# Tuning an antibody Fv against a Rhizobium DUF6894 protein

The starting design is an antibody Fv that sits across strands and neighbouring loops of a DUF6894 domain-containing protein from Rhizobium rhizogenes. All structures and effects on binding described here are computed predictions, not laboratory measurements.

Target sequence: MTSKRYFFEIFANGLLCPDNNGMKHPTIASAITYGQRVANEIGSEAEYRDTIVLVFDDTGSSIAQLNYQL

Starting design: VH: EVQLVESGGGLVKPGGSLKLSCAASGFTFSNFNMSWVRQTPEKRLEWVAMILNFAGYTYYPDSVKGRFTISRDNAKNTLYLQMSSLRSEDTAMYYCARNLPLFNLRYWGQGTLVTVSS VL: DIQMTQSPASQSASLGESVTITCLASQTIGDNLAWYQQKPGKSPQLLIYAADDLADGVPSRFSGSGSGTKFSFKISSLQAEDFVSYYCQQGSSLPLTFGGGTKLEIK

Modelled complex:
């Protein structure tokens, strides 16, 4: 399986933080696991608990929308 | 094949309203963020609206905020731009575009011309 | 709002030459810059994103560089079809803003 680039954009309180560079992952599952880790790290602060990580593939297609998980 | 086809442009008087449509095909429309961009007669490009595939969030520059409304119908694979209180400076070719993923515009339609004139 | 100043507004060159187009951002945008090509009567087409990443299907004679506030776009070994218009666009923050464009003309 060839690695593909995924984009991890941060959505918080109506504000968007772009990820125009992205990150290579060997599978969709690997990208989602990483995105979930990011969502958990940011959401560990109470002020940012409602942050969503928006994961897109290299065509711009939405893959996942990830919230803080305990 | 990705296709974006705009329609609904035309001649309208200042203060008038017009609704543009963009028919999408060749991709899963609901998975993509979408934008409207206009090109003035002077060939300047201006971004005018964006709608996320997530929860219907929309964004506008100050120049059109309150007058333009972007919306989407995922069941019909169609993007819309409702324009109201139109001014002569809104005269432009209006393109719909598919975002990559958020702030880059990968695919553009052919455009639909809006002319605001007395 | 981030202002993009693109230069030159027009440029003449001959087939096989190389040209460079510059965009300056009014504040840092990291590497969040895209370049578009627009042929007469057509919509813009994405060539480069993230300052230096070629979009799929774009010939390798196109390249981009820069970060922060100063960015360059280069076409090596100009082909006849390259004598069209080019725009930069910052993707760092809303509102998205474009440079004023560069028309490339055959000498």
């Amino acid at each position: 399986m060839t690695s593909k680039r995924y984009f991890f954009e941060i959505f918080a309180n109506g504000l968007l933080c772009p990820d125009n560079n992205g990150m290579k992952h060997p599978t969709i599952a690997s990208a989602i696991t990483y995105g979930q880790r990011v969502a958990n790290e940011i959401g560990s602060e109470a002020e940012y608990r409602d942050t969503i990580v928006l994961v897109f593939d290299d065509t711009g297609s939405s893959i996942a929308q990830l919230n803080y998980q305990l | 094949e990705v296709q974006l086809v705009e329609s609904g442009g035309g001649l309208v008087k200042p203060g008038g309203s017009l609704k543009l449509s963009c028919a999408a095909s060749g991709f899963t429309f609901s998975n993509f963020n979408m934008s409207w961009v206009r090109q003035t007669p002077e060939k300047r490009l201006e971004w005018v609206a964006m709608i996320l595939n997530f929860a219907g969030y929309t964004y506008y520059p100050d120049s059109v905020k309150g007058r333009f409304t972007i919306s989407r119908d995922n069941a019909k694979n169609t993007l819309y731009l409702q324009m109201s209180s139109l001014r002569s400076e809104d005269t432009a070719m209006y393109y719909c575009a598919r975002n990559l993923p958020l702030f880059n515009l990968r695919y553009w339609g052919q455009g639909t011309l809006v002319t605001v004139s007395s | 709002d981030i202002q993009m100043t693109q230069s030159p507004a027009s440029q003449s060159a001959s087939l096989g030459e190389s040209v460079t187009i510059t965009c300056l951002a009014s504040q840092t945008i990291g590497d969040n810059l895209a370049w578009y090509q627009q042929k007469p009567g057509k919509s813009p087409q994405l060539l480069i994103y993230a300052a230096d990443d070629l979009a799929d299907g774009v010939p390798s004679r196109f390249s981009g560089s820069g970060s922060g506030t100063k960015f360059s776009f280069k076409i090596s070994s100009l082909q006849a079809e390259d004598f069209v218009s080019y725009y930069c666009q910052q993707g760092s923050s809303l509102p998205l803003t474009f440079g004023g464009g560069t028309k490339l003309e055959i000498k």

Numbering runs sequentially along each chain. Binder residues are marked VH or VL, and unmarked residues belong to the target.

CDR-H1 lies along G60, S61 and S62, while CDR-H2 covers a largely hydrophobic patch around F11. CDR-H3 stretches from T59 across F7 and E9 to P18 and N20, and the light chain meets N20 and N21. Each step mutates the incumbent, the best design so far, and is judged against it.

## VH N99Q

What does lengthening an amide in CDR-H3 do? VH N99Q is expected to be a weaker binder. Both side chains only graze T59 and G60, but contacts shift nearby. VH P101 gains G60, VH L102 trades E9 and L16 for N20, and VH N104 loses its hydrogen bond to N20. The mutation may act by reshaping the loop.

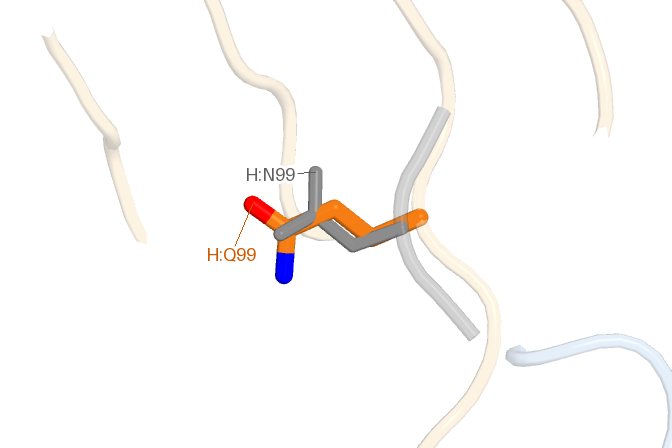
VH N99Q, with no target residue close enough to draw; close-ups show old side chains in gray, new ones in orange and target residues in blue. Each close-up shows one of several predicted models, with close polar atoms joined by dashes; a bond that most other predictions lack is treated as absent in the text.

## VH N53L

How does leucine compare with asparagine in CDR-H2? With VH N53L, the Fv is expected to be a far weaker binder. Asparagine hydrogen-bonds to S62, whereas the variant has no reliable placement on the target. Leucine is similar in size but cannot make that bond, a plausible part of the cost.

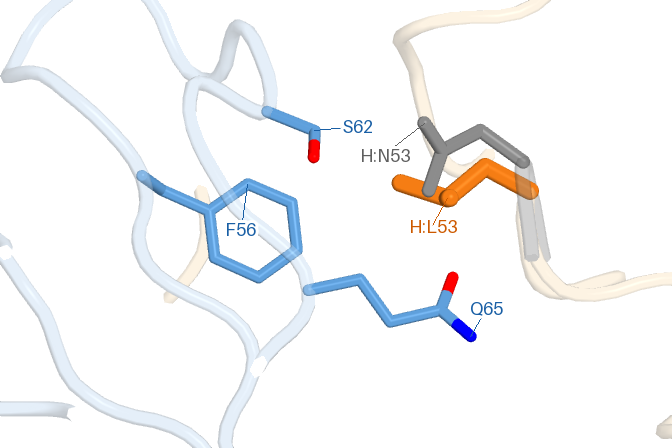
VH N53L with target F56, S62 and Q65.

## VH F54V

What follows when a CDR-H2 ring shrinks to valine? A much weaker binder is expected from VH F54V. The phenylalanine rests against F11, I52, L54 and Q65, and without it the predicted complex becomes uncertain. Valine is hydrophobic too, but probably too short to span this patch.

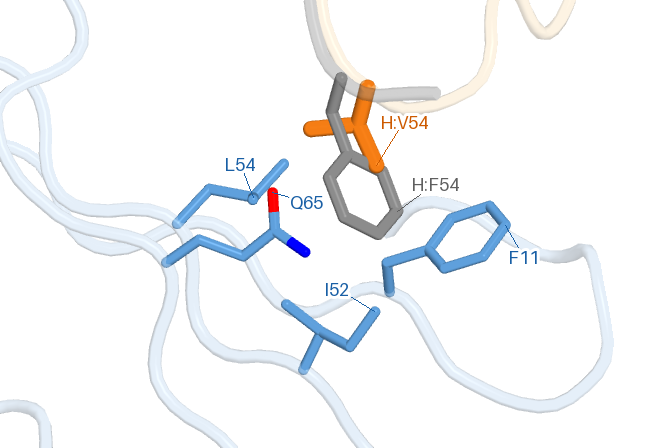
VH F54V with target F11, I52, L54 and Q65.

## VL D31K

What does reversing a charge in CDR-L1 do? VL D31K is expected to bind more weakly. Aspartate accepts a hydrogen bond from N21, while lysine finds no lasting partner. The bonds from VH N104 and the VL G91 backbone to N20 also disappear, suggesting that these polar contacts support one another.

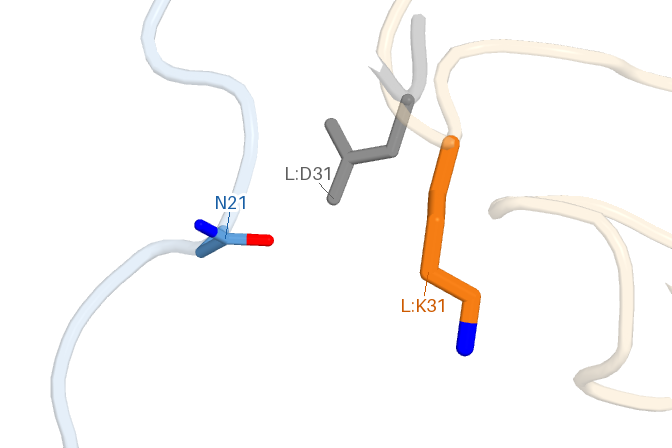
VL D31K with target N21.

## VH Y57D

How does an acid fare in place of this CDR-H2 tyrosine? The prediction for VH Y57D is a far weaker binder. Tyrosine lies against F11, and the aspartate variant cannot be docked with confidence. A short, charged group is probably a poor partner for that nonpolar ring.

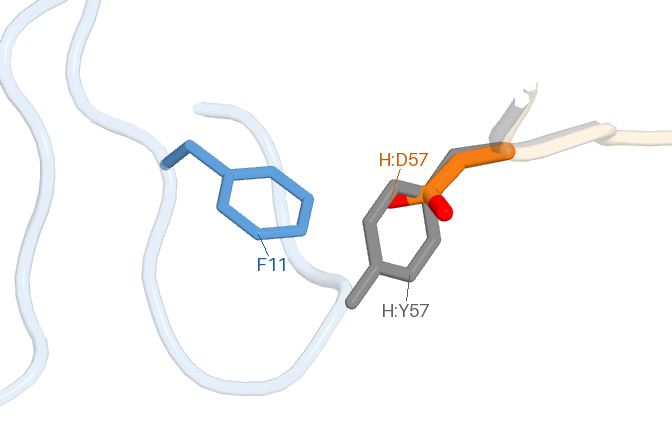
VH Y57D overlaid on the earlier complex, with target F11.

## VL N32D

What happens when a CDR-L1 amide becomes an acid? VL N32D is expected to be a stronger binder and becomes the incumbent. Both residues touch N20 and hydrogen-bond to it, so the contacts alone do not explain the gain. One possibility is that the carboxylate accepts the bond more strongly while keeping nearly the same shape.

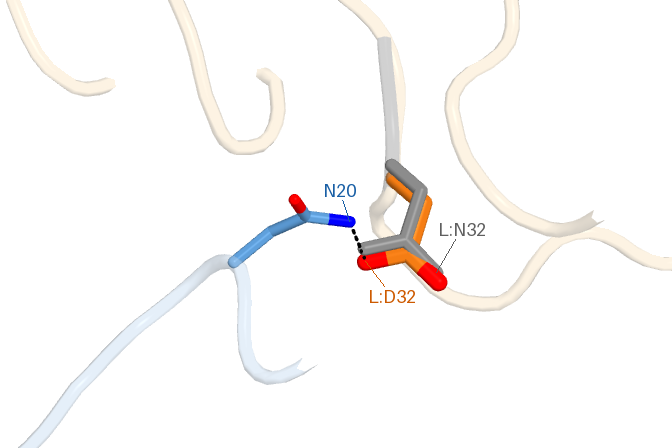
VL N32D with target N20.

## VH P101K

With VL D32 carried forward, how does lysine do in place of the CDR-H3 proline? VH P101K is expected to give a weaker binder. Proline sits against F7, E9 and F56. Lysine keeps only F7 of these and bonds to the N20 backbone, while the backbones of VH L100 and VH L102 gain bonds to G60 and E9, respectively. However, VL D31 loses N21 and VL G91 loses N20, so the new bonds apparently fail to repay what is displaced.

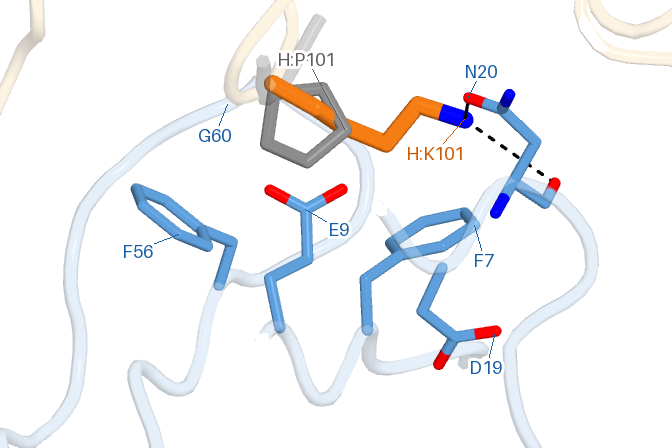
VH P101K with target F7, E9, D19, N20, F56 and G60.

## VH Y59D

What does aspartate do further along CDR-H2? VH Y59D is expected to be a much weaker binder. Tyrosine hydrogen-bonds to the G14 backbone and leans on G14 and L16, but the variant has no dependable binding arrangement. Aspartate likely lacks both the reach and the nonpolar surface for this role.

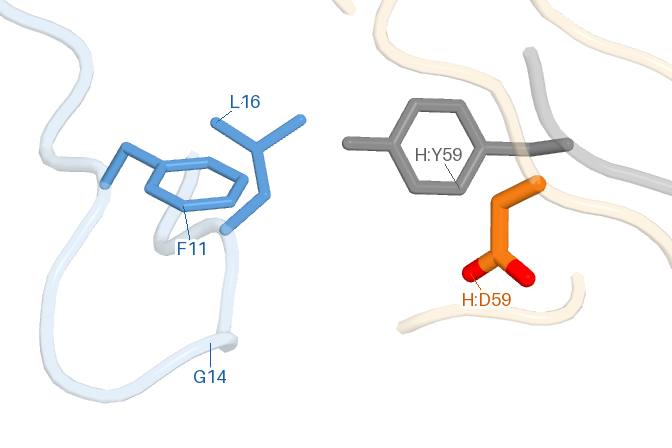
VH Y59D with target F11, G14 and L16.

## VH F32I

How does a branched side chain compare with a ring in CDR-H1? For VH F32I, a far weaker binder is expected. Isoleucine still touches G60 and S61, and the only contact lost is between VH Y59 and G14. That hardly explains so large a drop, though the flat ring may fit better or support its own loop.

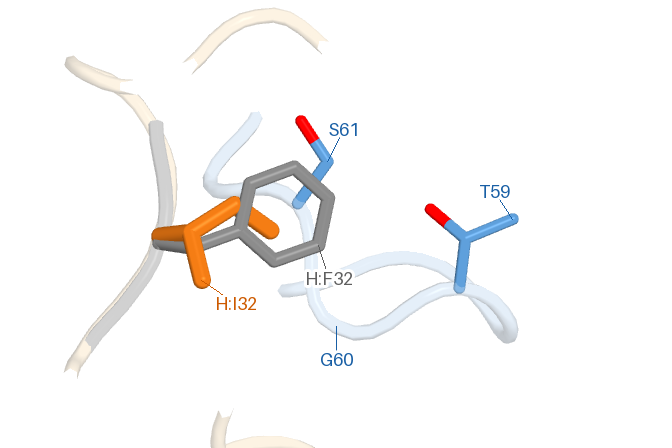
VH F32I with target T59, G60 and S61.

## VH L102Y

What comes of enlarging a CDR-H3 leucine to tyrosine? VH L102Y is expected to make the Fv a far weaker binder. Leucine lies among E9, L16 and P18, while the tyrosine variant cannot be positioned reliably. The ring may be too bulky for that space.

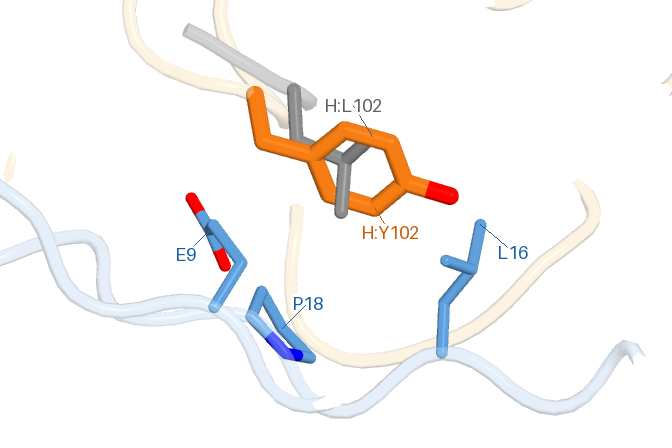
VH L102Y overlaid on the earlier complex, with target E9, L16 and P18.

## VH N53H

How does histidine fare at a CDR-H2 position already tested with leucine? A weaker binder is expected with VH N53H. Histidine keeps the hydrogen bond to S62, adds one to Q65, and rests against F56 and S62. These richer contacts do not account for the decline. Taken with the larger loss for leucine, it suggests that polarity helps here and that asparagine's shape fits best of those tried.

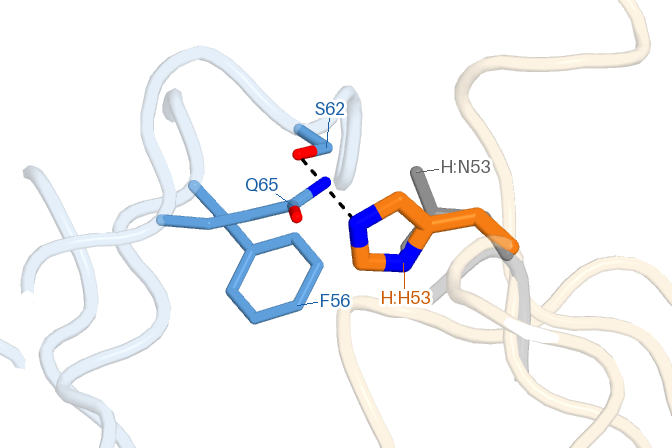
VH N53H with target F56, S62 and Q65.

## VL G91F

What happens when a CDR-L3 glycine gains a ring? VL G91F is expected to be a much weaker binder. Glycine bonds to N20 through its backbone, and with phenylalanine no convincing complex emerges. The side chain could crowd N20 or the neighbouring binder loops.

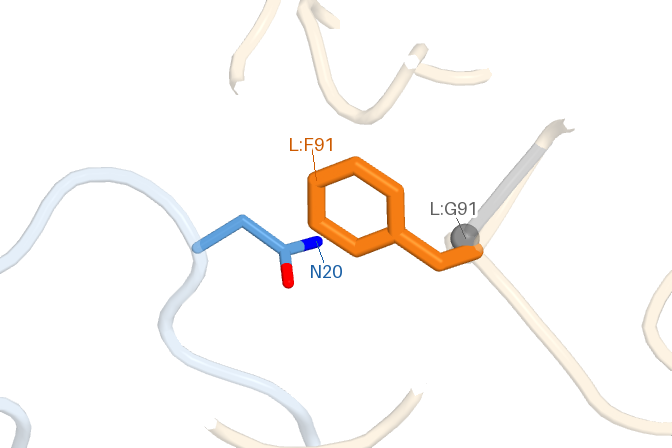
VL G91F overlaid on the earlier complex, with target N20.

## VH G56D

What is the effect of replacing the CDR-H2 glycine with aspartate? Here too, a far weaker binder is expected. VH G56 has no persistent target contact, yet the variant's placement is uncertain. Direct contacts offer no explanation, but glycine permits unusual backbone angles that this turn may need.

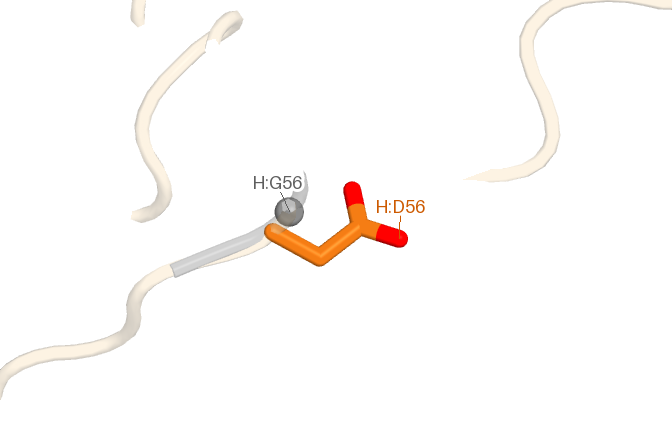
VH G56D, with no target residue close enough to draw.

## VH L52T

How does threonine do in place of the CDR-H2 leucine? VH L52T is expected to bind far more weakly. Leucine nestles against F11, and the threonine variant has no trustworthy fit to the target. A shorter, more polar side chain probably leaves this hydrophobic surface poorly covered.

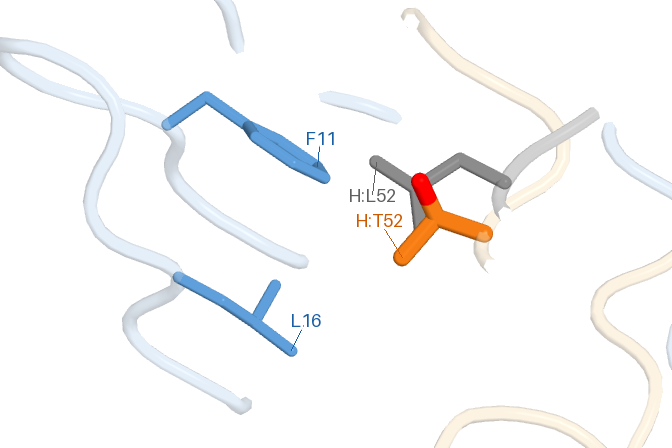
VH L52T with target F11 and L16.

## VH L102G

What if a CDR-H3 leucine loses its side chain altogether? VH L102G is expected to be a far stronger binder and becomes the incumbent. Packing against E9, L16 and P18 gives way to a hydrogen bond from the glycine backbone to E9, while VH Y59 loses touch with L16. Removing bulk may let the backbone approach the acid, which also fits the large loss with tyrosine.

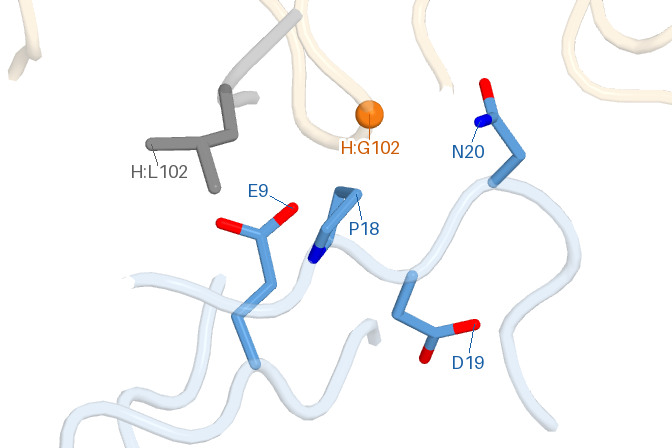
VH L102G with target E9, P18, D19 and N20, the old binder overlaid on the new complex.

## VL S92A

With VL D32 and VH G102 in place, what does removing a CDR-L3 hydroxyl do? VL S92A is expected to be an equally strong binder, or nearly so, and the incumbent stays. Serine and alanine both merely brush P18, so the hydroxyl seems to contribute little.

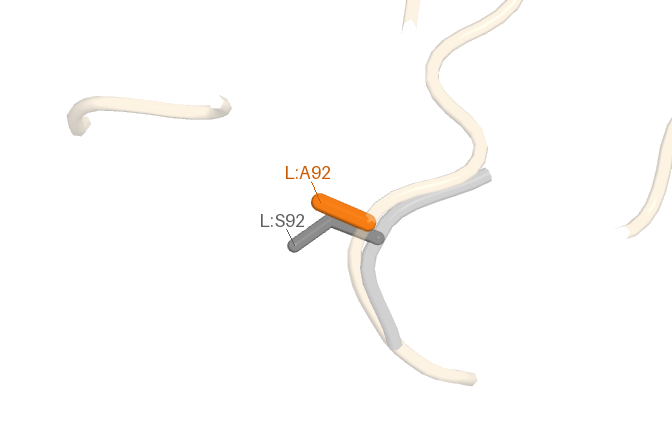
VL S92A, with no target residue close enough to draw.

## VH P101G

How does glycine compare with the CDR-H3 proline? VH P101G leaves expected binding about unchanged and is not carried forward. Proline rests on F7, F56 and G60, whereas glycine only skims F7, E9, D19, N20 and G60. VH N104 loses its bond to N20, but VH L100 gains F7, VH F32 gains T59 and VH Y57 gains G14. These adjustments may offset the losses, so proline appears dispensable in this background.

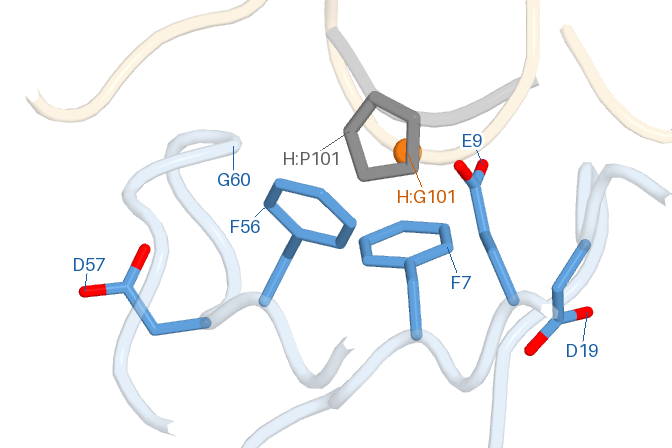
VH P101G with target F7, E9, D19, F56, D57 and G60.

## What this target wants from a binder

The best design carries VL N32D and VH L102G. It has a confidently modelled interface and is expected to be a far stronger binder than the start.

Final design: VH: EVQLVESGGGLVKPGGSLKLSCAASGFTFSNFNMSWVRQTPEKRLEWVAMILNFAGYTYYPDSVKGRFTISRDNAKNTLYLQMSSLRSEDTAMYYCARNLPGFNLRYWGQGTLVTVSS VL: DIQMTQSPASQSASLGESVTITCLASQTIGDDLAWYQQKPGKSPQLLIYAADDLADGVPSRFSGSGSGTKFSFKISSLQAEDFVSYYCQQGSSLPLTFGGGTKLEIK

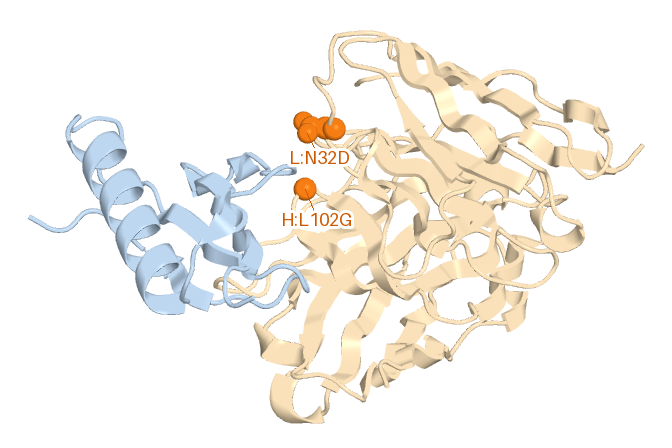
The whole final complex, with the target in pale blue, the binder in pale orange and the side chains that differ from the start as orange spheres.

The predictions favor substantial hydrophobic and aromatic side chains around F11: VH L52, VH F54 and VH Y57, with VH Y59 reaching the G14 backbone. Along the loop from G60 to S62, they favor the ring of VH F32 and the compact amide of VH N53. At N20 and N21, they favor short hydrogen-bond acceptors, VL D32 and VL D31. Beside E9, they favor glycine at VH 102, whose backbone bonds to the acid.

The same predictions argue against shrinking or charging the residues around F11, adding bulk at VH 102, and replacing the glycines at VH 56 and VL 91. They also disfavor glutamine at VH 99 and lysine at VH 101 or VL 31. Alanine at VL 92 and glycine at VH 101 appear tolerated.